Changing a minibinder against a DUF218 domain protein

The target is a DUF218 domain-containing protein from an Oscillospiraceae bacterium.

Target sequence: MTVCMAAGASGAAAAPPEGAVVVVLGSKVNGSVPSADLWARIGAASRYLKAHPGAVCVACGGQGAGESVPEASAIRDALVRDGVAPARILTEEASATTRENLKNALRVIDSRGLSRTLAVVTDEYHEFRACSLARSLGARPCAVPARTPWYILSACWAREVLALTKYFLVPG

Starting binder: DAQTVRRFFFYLDTDSPTTVGEFRRRLEAFLRAARRLLRAGDVPDYPRFLAFYRVARAVHRAMFG

The predicted pose of the binder on its target:
Amino acid sequence: MTVCMAAGASGAAAAPPEGAVVVVLGSKVNGSVPSADLWARIGAASRYLKAHPGAVCVACGGQGAGESVPEASAIRDALVRDGVAPARILTEEASATTRENLKNALRVIDSRGLSRTLAVVTDEYHEFRACSLARSLGARPCAVPARTPWYILSACWAREVLALTKYFLVPG
Amino acid sequence: DAQTVRRFFFYLDTDSPTTVGEFRRRLEAFLRAARRLLRAGDVPDYPRFLAFYRVARAVHRAMFG
């Protein structure tokens, strides 16, 4: 599992193909303010969207405990503030899990006739599982990793090891 | 106990980051509940659940001794 997570981070160095739709996976919002982790994802997404002016983005994530807005709306608002045109940003605000983030994003993508080639923005430790889930849903993902805050990294890696173990042991 | 296992699996399905304290608390609760379910034989797909339990115990030992 740890080797797979490291390989996923290494694979994240490969540039996404032209025409990829950016999918920003949700992360914690404190009230209405993005957490440090979500800011890292927003930063990675903003850099990509500015480097690829034709790309469209789907911001993902519903409203969880301690959040006064859906995570997707916080991502959208932050990207707009950072200079990304609102017309380039779509949202899905109902998901609570990584699989739901991707499934709901693909539903939005399909409804707009957009490509199922995805530039998946999430933390580097999570990219392997996120991309594996995206492939299982019929998409063609490439990783656009965000740097995880160092002080939570060990716990996030450990939880991801267990998440991957469950993913491989429990099909579906 | 089955509720505790379901809560842990949902926690694993989320994309939000976690802290060491939160992870330890949830993992230890899971390990207690899972051990009781395994002793009672109250698990669907016993071999796969046992395999997962063993990995979870190994992770706990590696991080928390």

Every structure and outcome described here is computed rather than measured.

1. The change p.Asp42Asn removes a charge from a binder loop that makes no lasting target contact. Is it a predicted upgrade or downgrade on the parent, the best design so far? Result: Neither; a sideways move, and the parent stays. Asn42 is just as detached from the target.

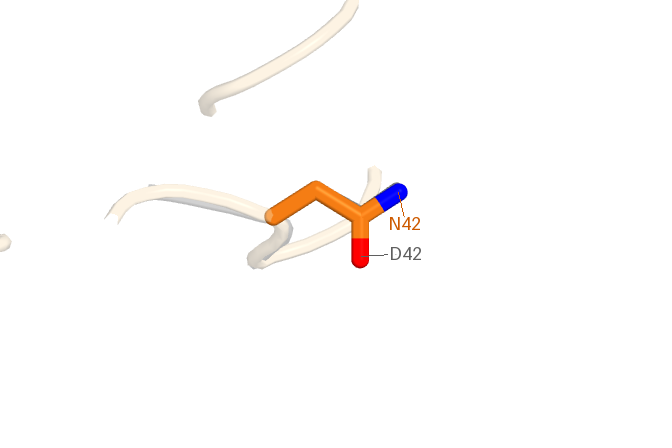
Close-up of p.Asp42Asn, with no target residue near enough to draw; close-ups show old side chains gray, new ones orange and target residues blue. Here and below, any dashes link polar atoms that lie close in one sampled model; the description keeps to bonds found in a majority of the models.

2. Binder Arg26, in helix 2, also lies off the interface. Is p.Arg26Pro likely to harm binding? Result: No, it is predicted to help greatly, and it becomes the parent. Pro26 stays clear of the target, while binder Asp15 loses touch with target Leu25 and binder Pro17 with target Ile152. The contacts do not explain the gain.

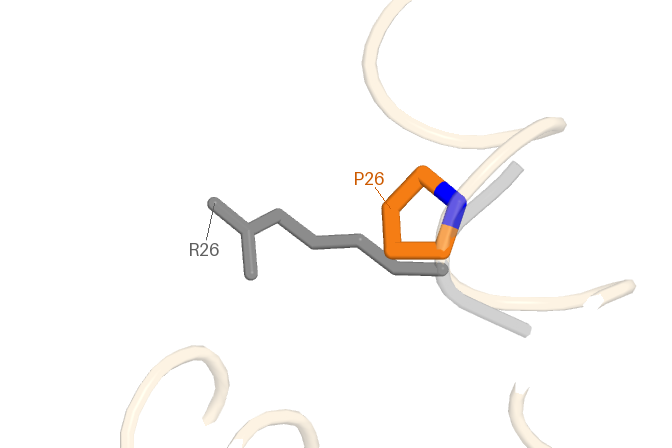
Close-up of p.Arg26Pro, with no target residue within drawing range.

3. In binder helix 1, Leu12 rests against target Arg159, Leu162, Ala163 and Lys166, and its backbone hydrogen-bonds to Arg129. Binder Asp13 touches target Thr97, bonds backbone to backbone with Thr98 and forms a salt bridge with Lys166. How should p.Leu12Ala+p.Asp13Ser bind compared with the parent? Result: Far more weakly, by prediction. No reliable binding position emerges. Losing hydrophobic bulk, the charge pair or both could be responsible.

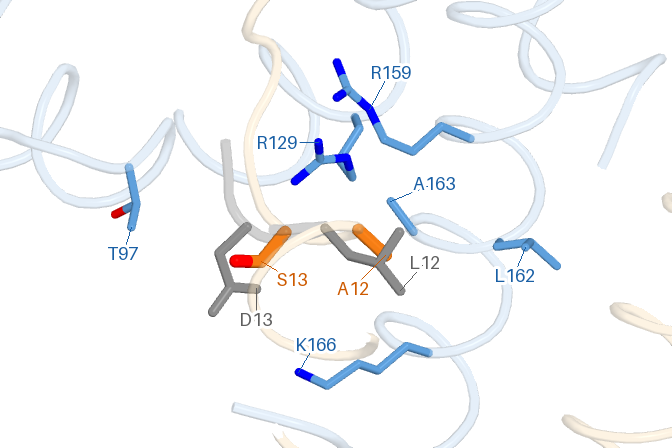
Close-up of p.Leu12Ala+p.Asp13Ser with target Thr97, Arg129, Arg159, Leu162, Ala163 and Lys166.

4. Binder Phe10, in helix 1, grazes target Ala96 and Thr97, and the backbone of loop residue Ser16 hydrogen-bonds to target Arg159. Is p.Phe10Leu+p.Ser16Asp an upgrade or a downgrade? Result: A predicted downgrade. Leu10 makes no lasting contact. Asp16 keeps the backbone bond but brings negative charge near target Glu71, so repulsion may contribute.

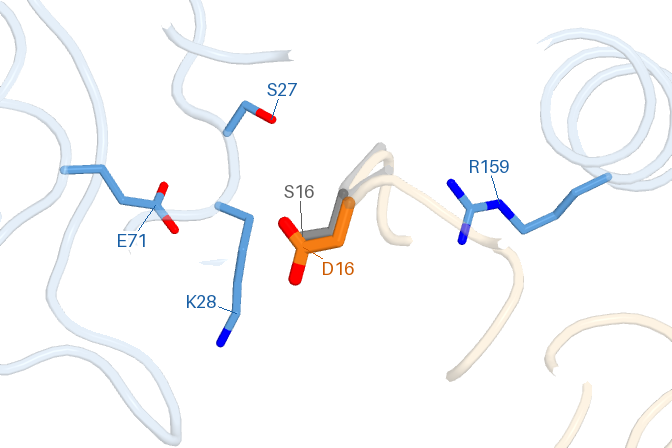
Close-up of p.Ser16Asp with target Ser27, Lys28, Glu71 and Arg159.

5. Binder Tyr11, in helix 1, lies against target Arg159, and Ala56, in helix 3, against target Leu162. Is p.Tyr11Leu+p.Ala56Glu likely to hurt binding? Result: Yes, the predicted harm is large. The variant finds no convincing placement. A carboxylate probably sits poorly against leucine, though the lost tyrosine ring may matter too.

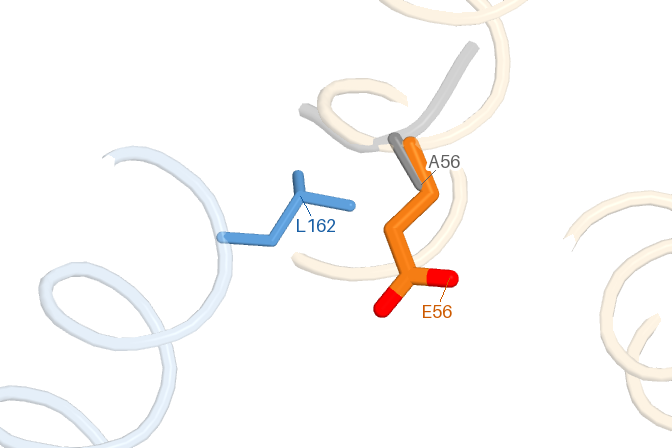
Close-up of p.Ala56Glu with target Leu162.

6. In binder helix 3, Leu50 is away from the target and Val55 touches target Thr165. How should p.Leu50Arg+p.Val55Arg bind relative to the parent? Result: More tightly, in the prediction, so both changes carry forward. Arg55 keeps the packing against Thr165 and adds a hydrogen bond, which valine's side chain cannot make. That is a plausible cause, although Arg50, still out of contact, could help indirectly.

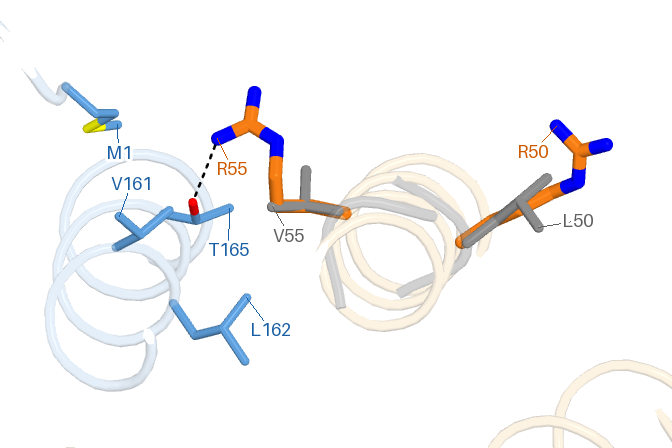
Close-up of p.Leu50Arg+p.Val55Arg with target Met1, Val161, Leu162 and Thr165.

7. Binder Phe23, in helix 2, meets target Ala158 and Arg159, while Phe52, in helix 3, covers target Leu162, Thr165 and Lys166. Is p.Phe23His+p.Phe52Met an upgrade or a downgrade? Result: A large predicted downgrade. The complex cannot be modelled with confidence. Polar histidine and flexible methionine may be poor substitutes for broad hydrophobic rings on this target helix, but their effects cannot be separated.

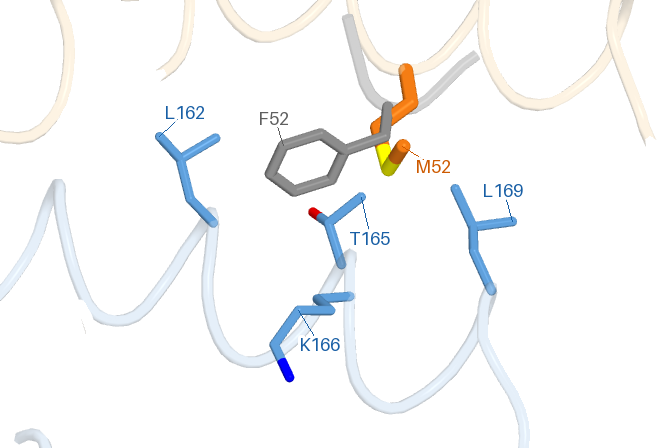
Close-up of p.Phe52Met, with the variant overlaid on the parent's pose, beside target Leu162, Thr165, Lys166 and Leu169.

8. Binder Ser16 bonds through its backbone to target Arg159, and Val20, in helix 2, brushes target Ser154 and Ala155. Is p.Ser16Lys+p.Val20Ala likely to harm binding? Result: No, it is likely beneficial, and the pair joins the parent. Lys16 keeps the backbone bond, touches target Ser27 and forms a salt bridge with Glu71, while Ala20 just reaches Ala155. Binder Met63 gains contact with Ala155, and binder Asp15 loses its backbone bond to target Arg41. Together with round 4, this suggests that Glu71 favors a positive neighbor, though neither round changes position 16 alone.

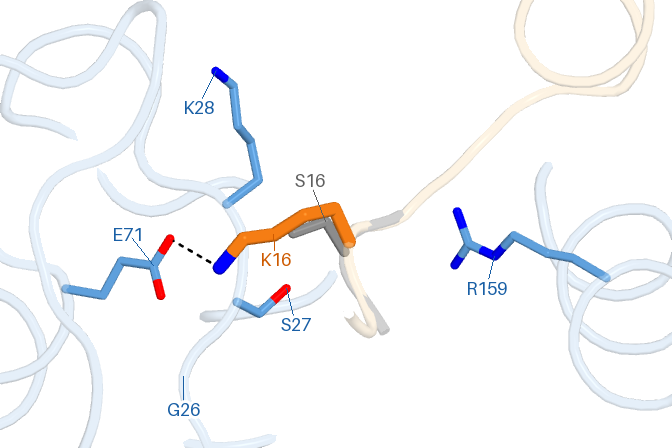
Close-up of p.Ser16Lys with target Gly26, Ser27, Lys28, Glu71 and Arg159.

9. Binder Gln3, in helix 1, has no lasting target contact, and Ala20 skims target Ala155. How should p.Gln3Glu+p.Ala20Ser bind compared with the parent? Result: It is predicted to bind more tightly, and both changes are kept. Glu3 stays off the interface, and Ser20 lightly touches target Ser154 and Ala155. Binder Asp15 gives up a hydrogen bond to target Thr122 but gains contact with Tyr125 and a salt bridge with Arg159. The benefit may therefore come indirectly, from how the loop settles.

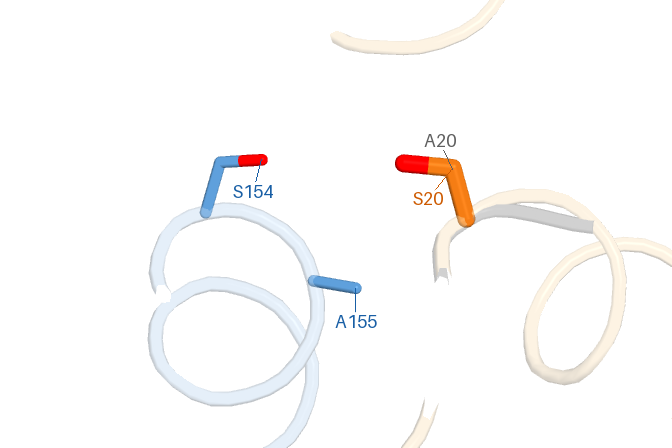
Close-up of p.Ala20Ser with target Ser154 and Ala155.

10. Binder Phe9, in helix 1, leans on target Lys166, the salt-bridge partner of Asp13, which also holds target Thr97 and Thr98. Is p.Phe9Val+p.Asp13Glu an upgrade or a downgrade? Result: A steep predicted downgrade. The binder shifts, and neither new residue keeps a stable contact. Binder Leu12 leaves Lys166, and binder Thr14 loses its backbone bond to target Arg129. Altering residues on both sides of Lys166's network may unseat this stretch.

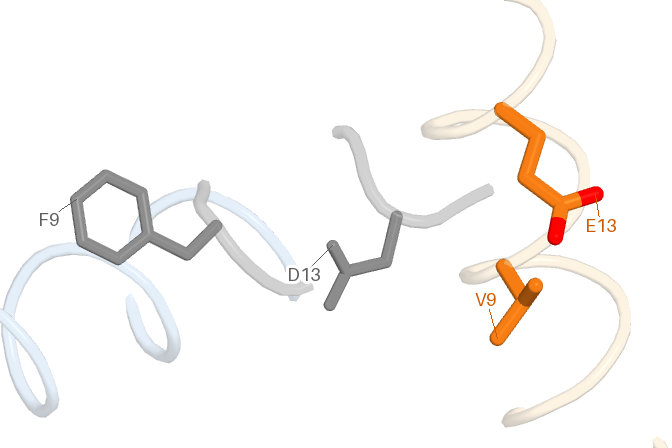
Close-up of p.Phe9Val+p.Asp13Glu, with the parent overlaid on the new pose and no target residue near enough to draw.

11. Binder loop residue Asp15 forms salt bridges with target Arg41 and Arg159, hydrogen-bonds to Tyr125 and touches His126, with negatively charged Glu160 nearby. Binder Arg55 contacts target Leu162 and bonds to Thr165. Is p.Asp15His+p.Arg55His likely to harm binding? Result: Yes, severely, by prediction. His55 preserves those contacts and adds target Val161. His15, however, turns toward target Gly26 and Thr98, holding Arg41 only through its backbone, and binder Leu12 loses its bond to Arg129. The missing salt bridges are the likelier cause.

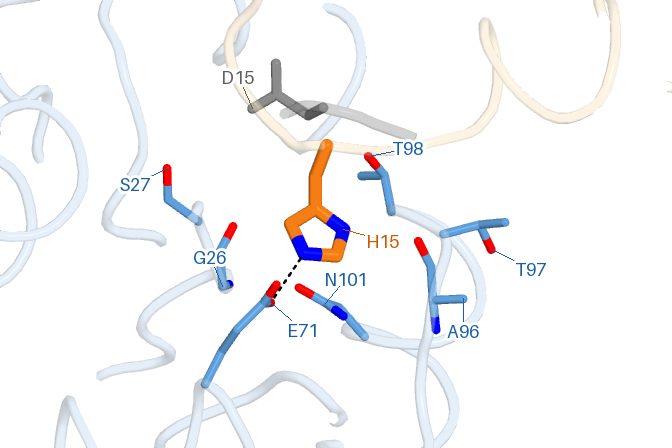
Close-up of p.Asp15His with target Gly26, Ser27, Glu71, Ala96, Thr97, Thr98 and Asn101.

12. The change p.Asp15Lys reverses the binder charge that pairs with target Arg41 and Arg159 beside Glu160. How should the variant bind relative to the parent? Result: The prediction is far weaker binding. Lys15 finds other target partners, including Gly26, Ala96, Thr97, Thr98 and Asn101, and even forms a salt bridge with Glu71. These apparently cannot replace a carboxylate between the arginines, so new contacts alone are a poor guide.

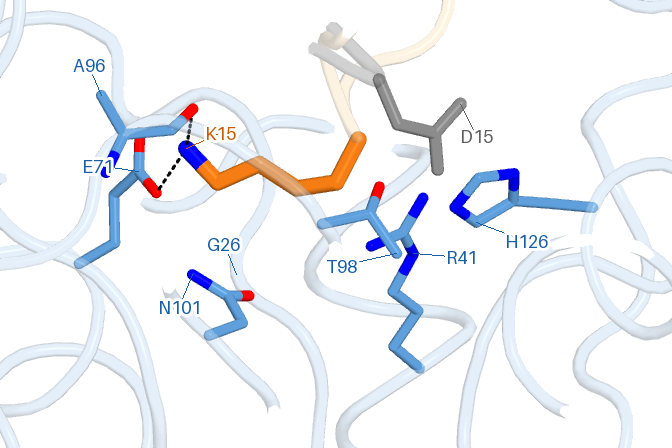
Close-up of p.Asp15Lys with target Gly26, Arg41, Glu71, Ala96, Thr98, Asn101 and His126.

13. On its own, p.Asp13Glu lengthens the binder side chain at target Thr97, Thr98 and Lys166 while keeping its charge. Is it an upgrade or a downgrade? Result: A predicted downgrade. Glu13 retains the aspartate's contacts, but binder Leu12 again loses Lys166 and Thr14 its bond to Arg129. The extra methylene seems to disturb the neighbors. The larger loss in round 10 suggests that replacing Phe9 does further damage.

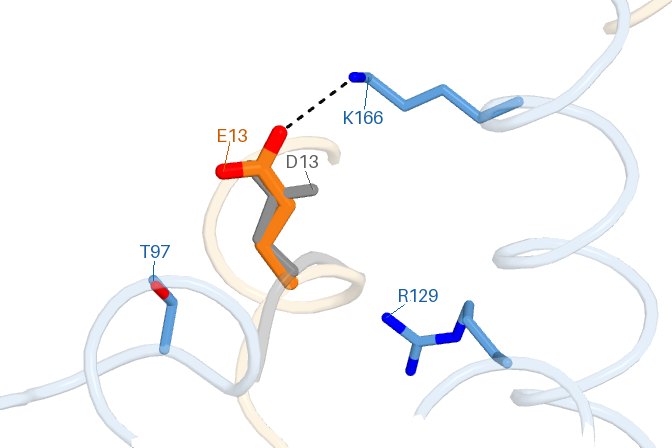
Close-up of p.Asp13Glu with target Thr97, Arg129 and Lys166.

14. Binder Phe10 now rests on target Thr97, and Leu27, in helix 2, only brushes target Leu162. Is p.Phe10Val+p.Leu27Phe likely to hurt binding? Result: Yes, the predicted loss is large. Phe27 settles against Leu162, but Val10 loses contact. Binder Tyr11 and Thr14 gain backbone bonds to target Arg159, while Leu12 loses target Arg129, Ala163 and Lys166. Either the smaller residue or the added ring may displace Leu12.

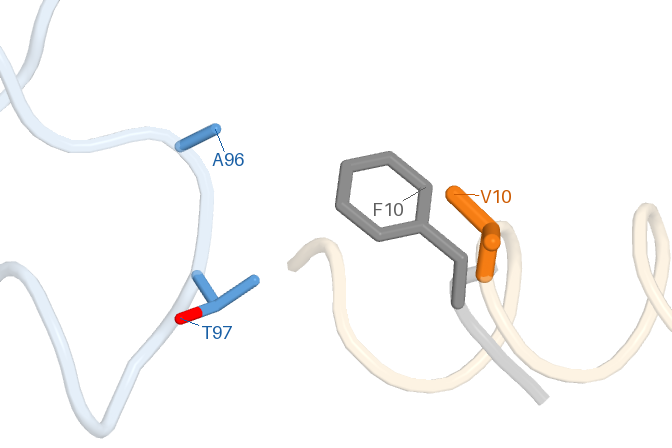
Close-up of p.Phe10Val with target Ala96 and Thr97.

15. Binder Phe8, in helix 1, lies against target Leu162, and loop residue Thr19 grazes target Ile152 and Ala155. How should p.Phe8Ile+p.Thr19Leu bind compared with the parent? Result: Much more weakly, by prediction. No dependable bound arrangement appears. Isoleucine may cover Leu162 less well than a ring, or leucine may upset the binder's loop.

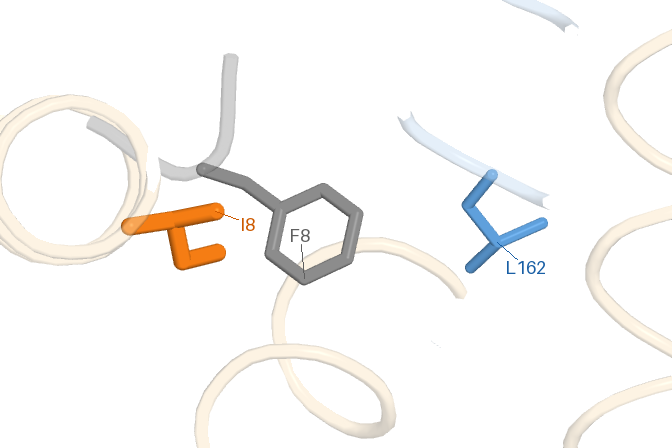
Close-up of p.Phe8Ile, with the variant overlaid on the parent's pose, beside target Leu162.

16. Binder Tyr11 lies along target Arg159, and the backbone of loop residue Thr14 bonds to target Arg129. Is p.Tyr11Glu+p.Thr14His an upgrade or a downgrade? Result: A major predicted downgrade. Glu11 makes no lasting contact despite its complementary charge, and His14 trades the Arg129 bond for contact with target Ala96. Binder Phe10 also loses target Thr97, and Phe23 loses Ala158. As in round 5, the tyrosine ring may be missed, but it is not tested alone.

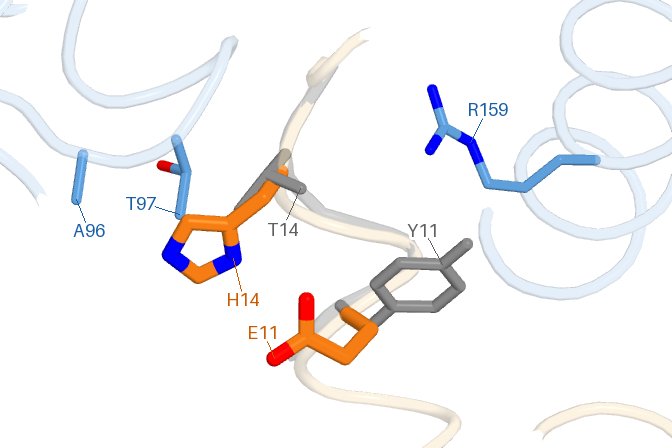
Close-up of p.Tyr11Glu+p.Thr14His with target Ala96, Thr97 and Arg159.

The best design comes from round 9 and carries p.Gln3Glu+p.Ser16Lys+p.Val20Ser+p.Arg26Pro+p.Leu50Arg+p.Val55Arg. It is predicted to bind far better than the starting binder, with a confidently modelled interface.

Final binder: DAETVRRFFFYLDTDKPTTSGEFRRPLEAFLRAARRLLRAGDVPDYPRFRAFYRRARAVHRAMFG

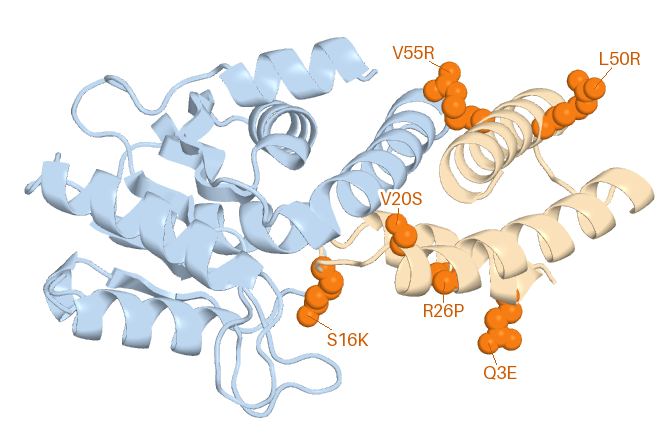
The whole final complex, with the target pale blue, the binder pale orange and side chains that differ from the start as orange spheres.

The predictions favor hydrophobic cover for the target helix around Ala158 to Lys166, supplied by binder Phe8, Phe9, Tyr11, Leu12, Phe23 and Phe52, with Ala56, Val59 and Met63 alongside. Binder Phe10 adds a ring at target Thr97. Most of this evidence comes from paired changes.

They also favor precisely placed polar groups on the binder: a short acid at 13 for target Lys166, aspartate at 15 for Arg41 and Arg159, and backbone bonds from 12 and 14 to Arg129. Lysine at 16 for target Glu71 and arginine at 55 for Thr165 both accompany gains, as do small residues at 20. Pro26 helps greatly without touching the target.

On these predictions, avoid lengthening Asp13 or reversing the charge at 15. Be wary of acids at 16 or 56, and of shrinking Leu12 or replacing the aromatic rings at the interface.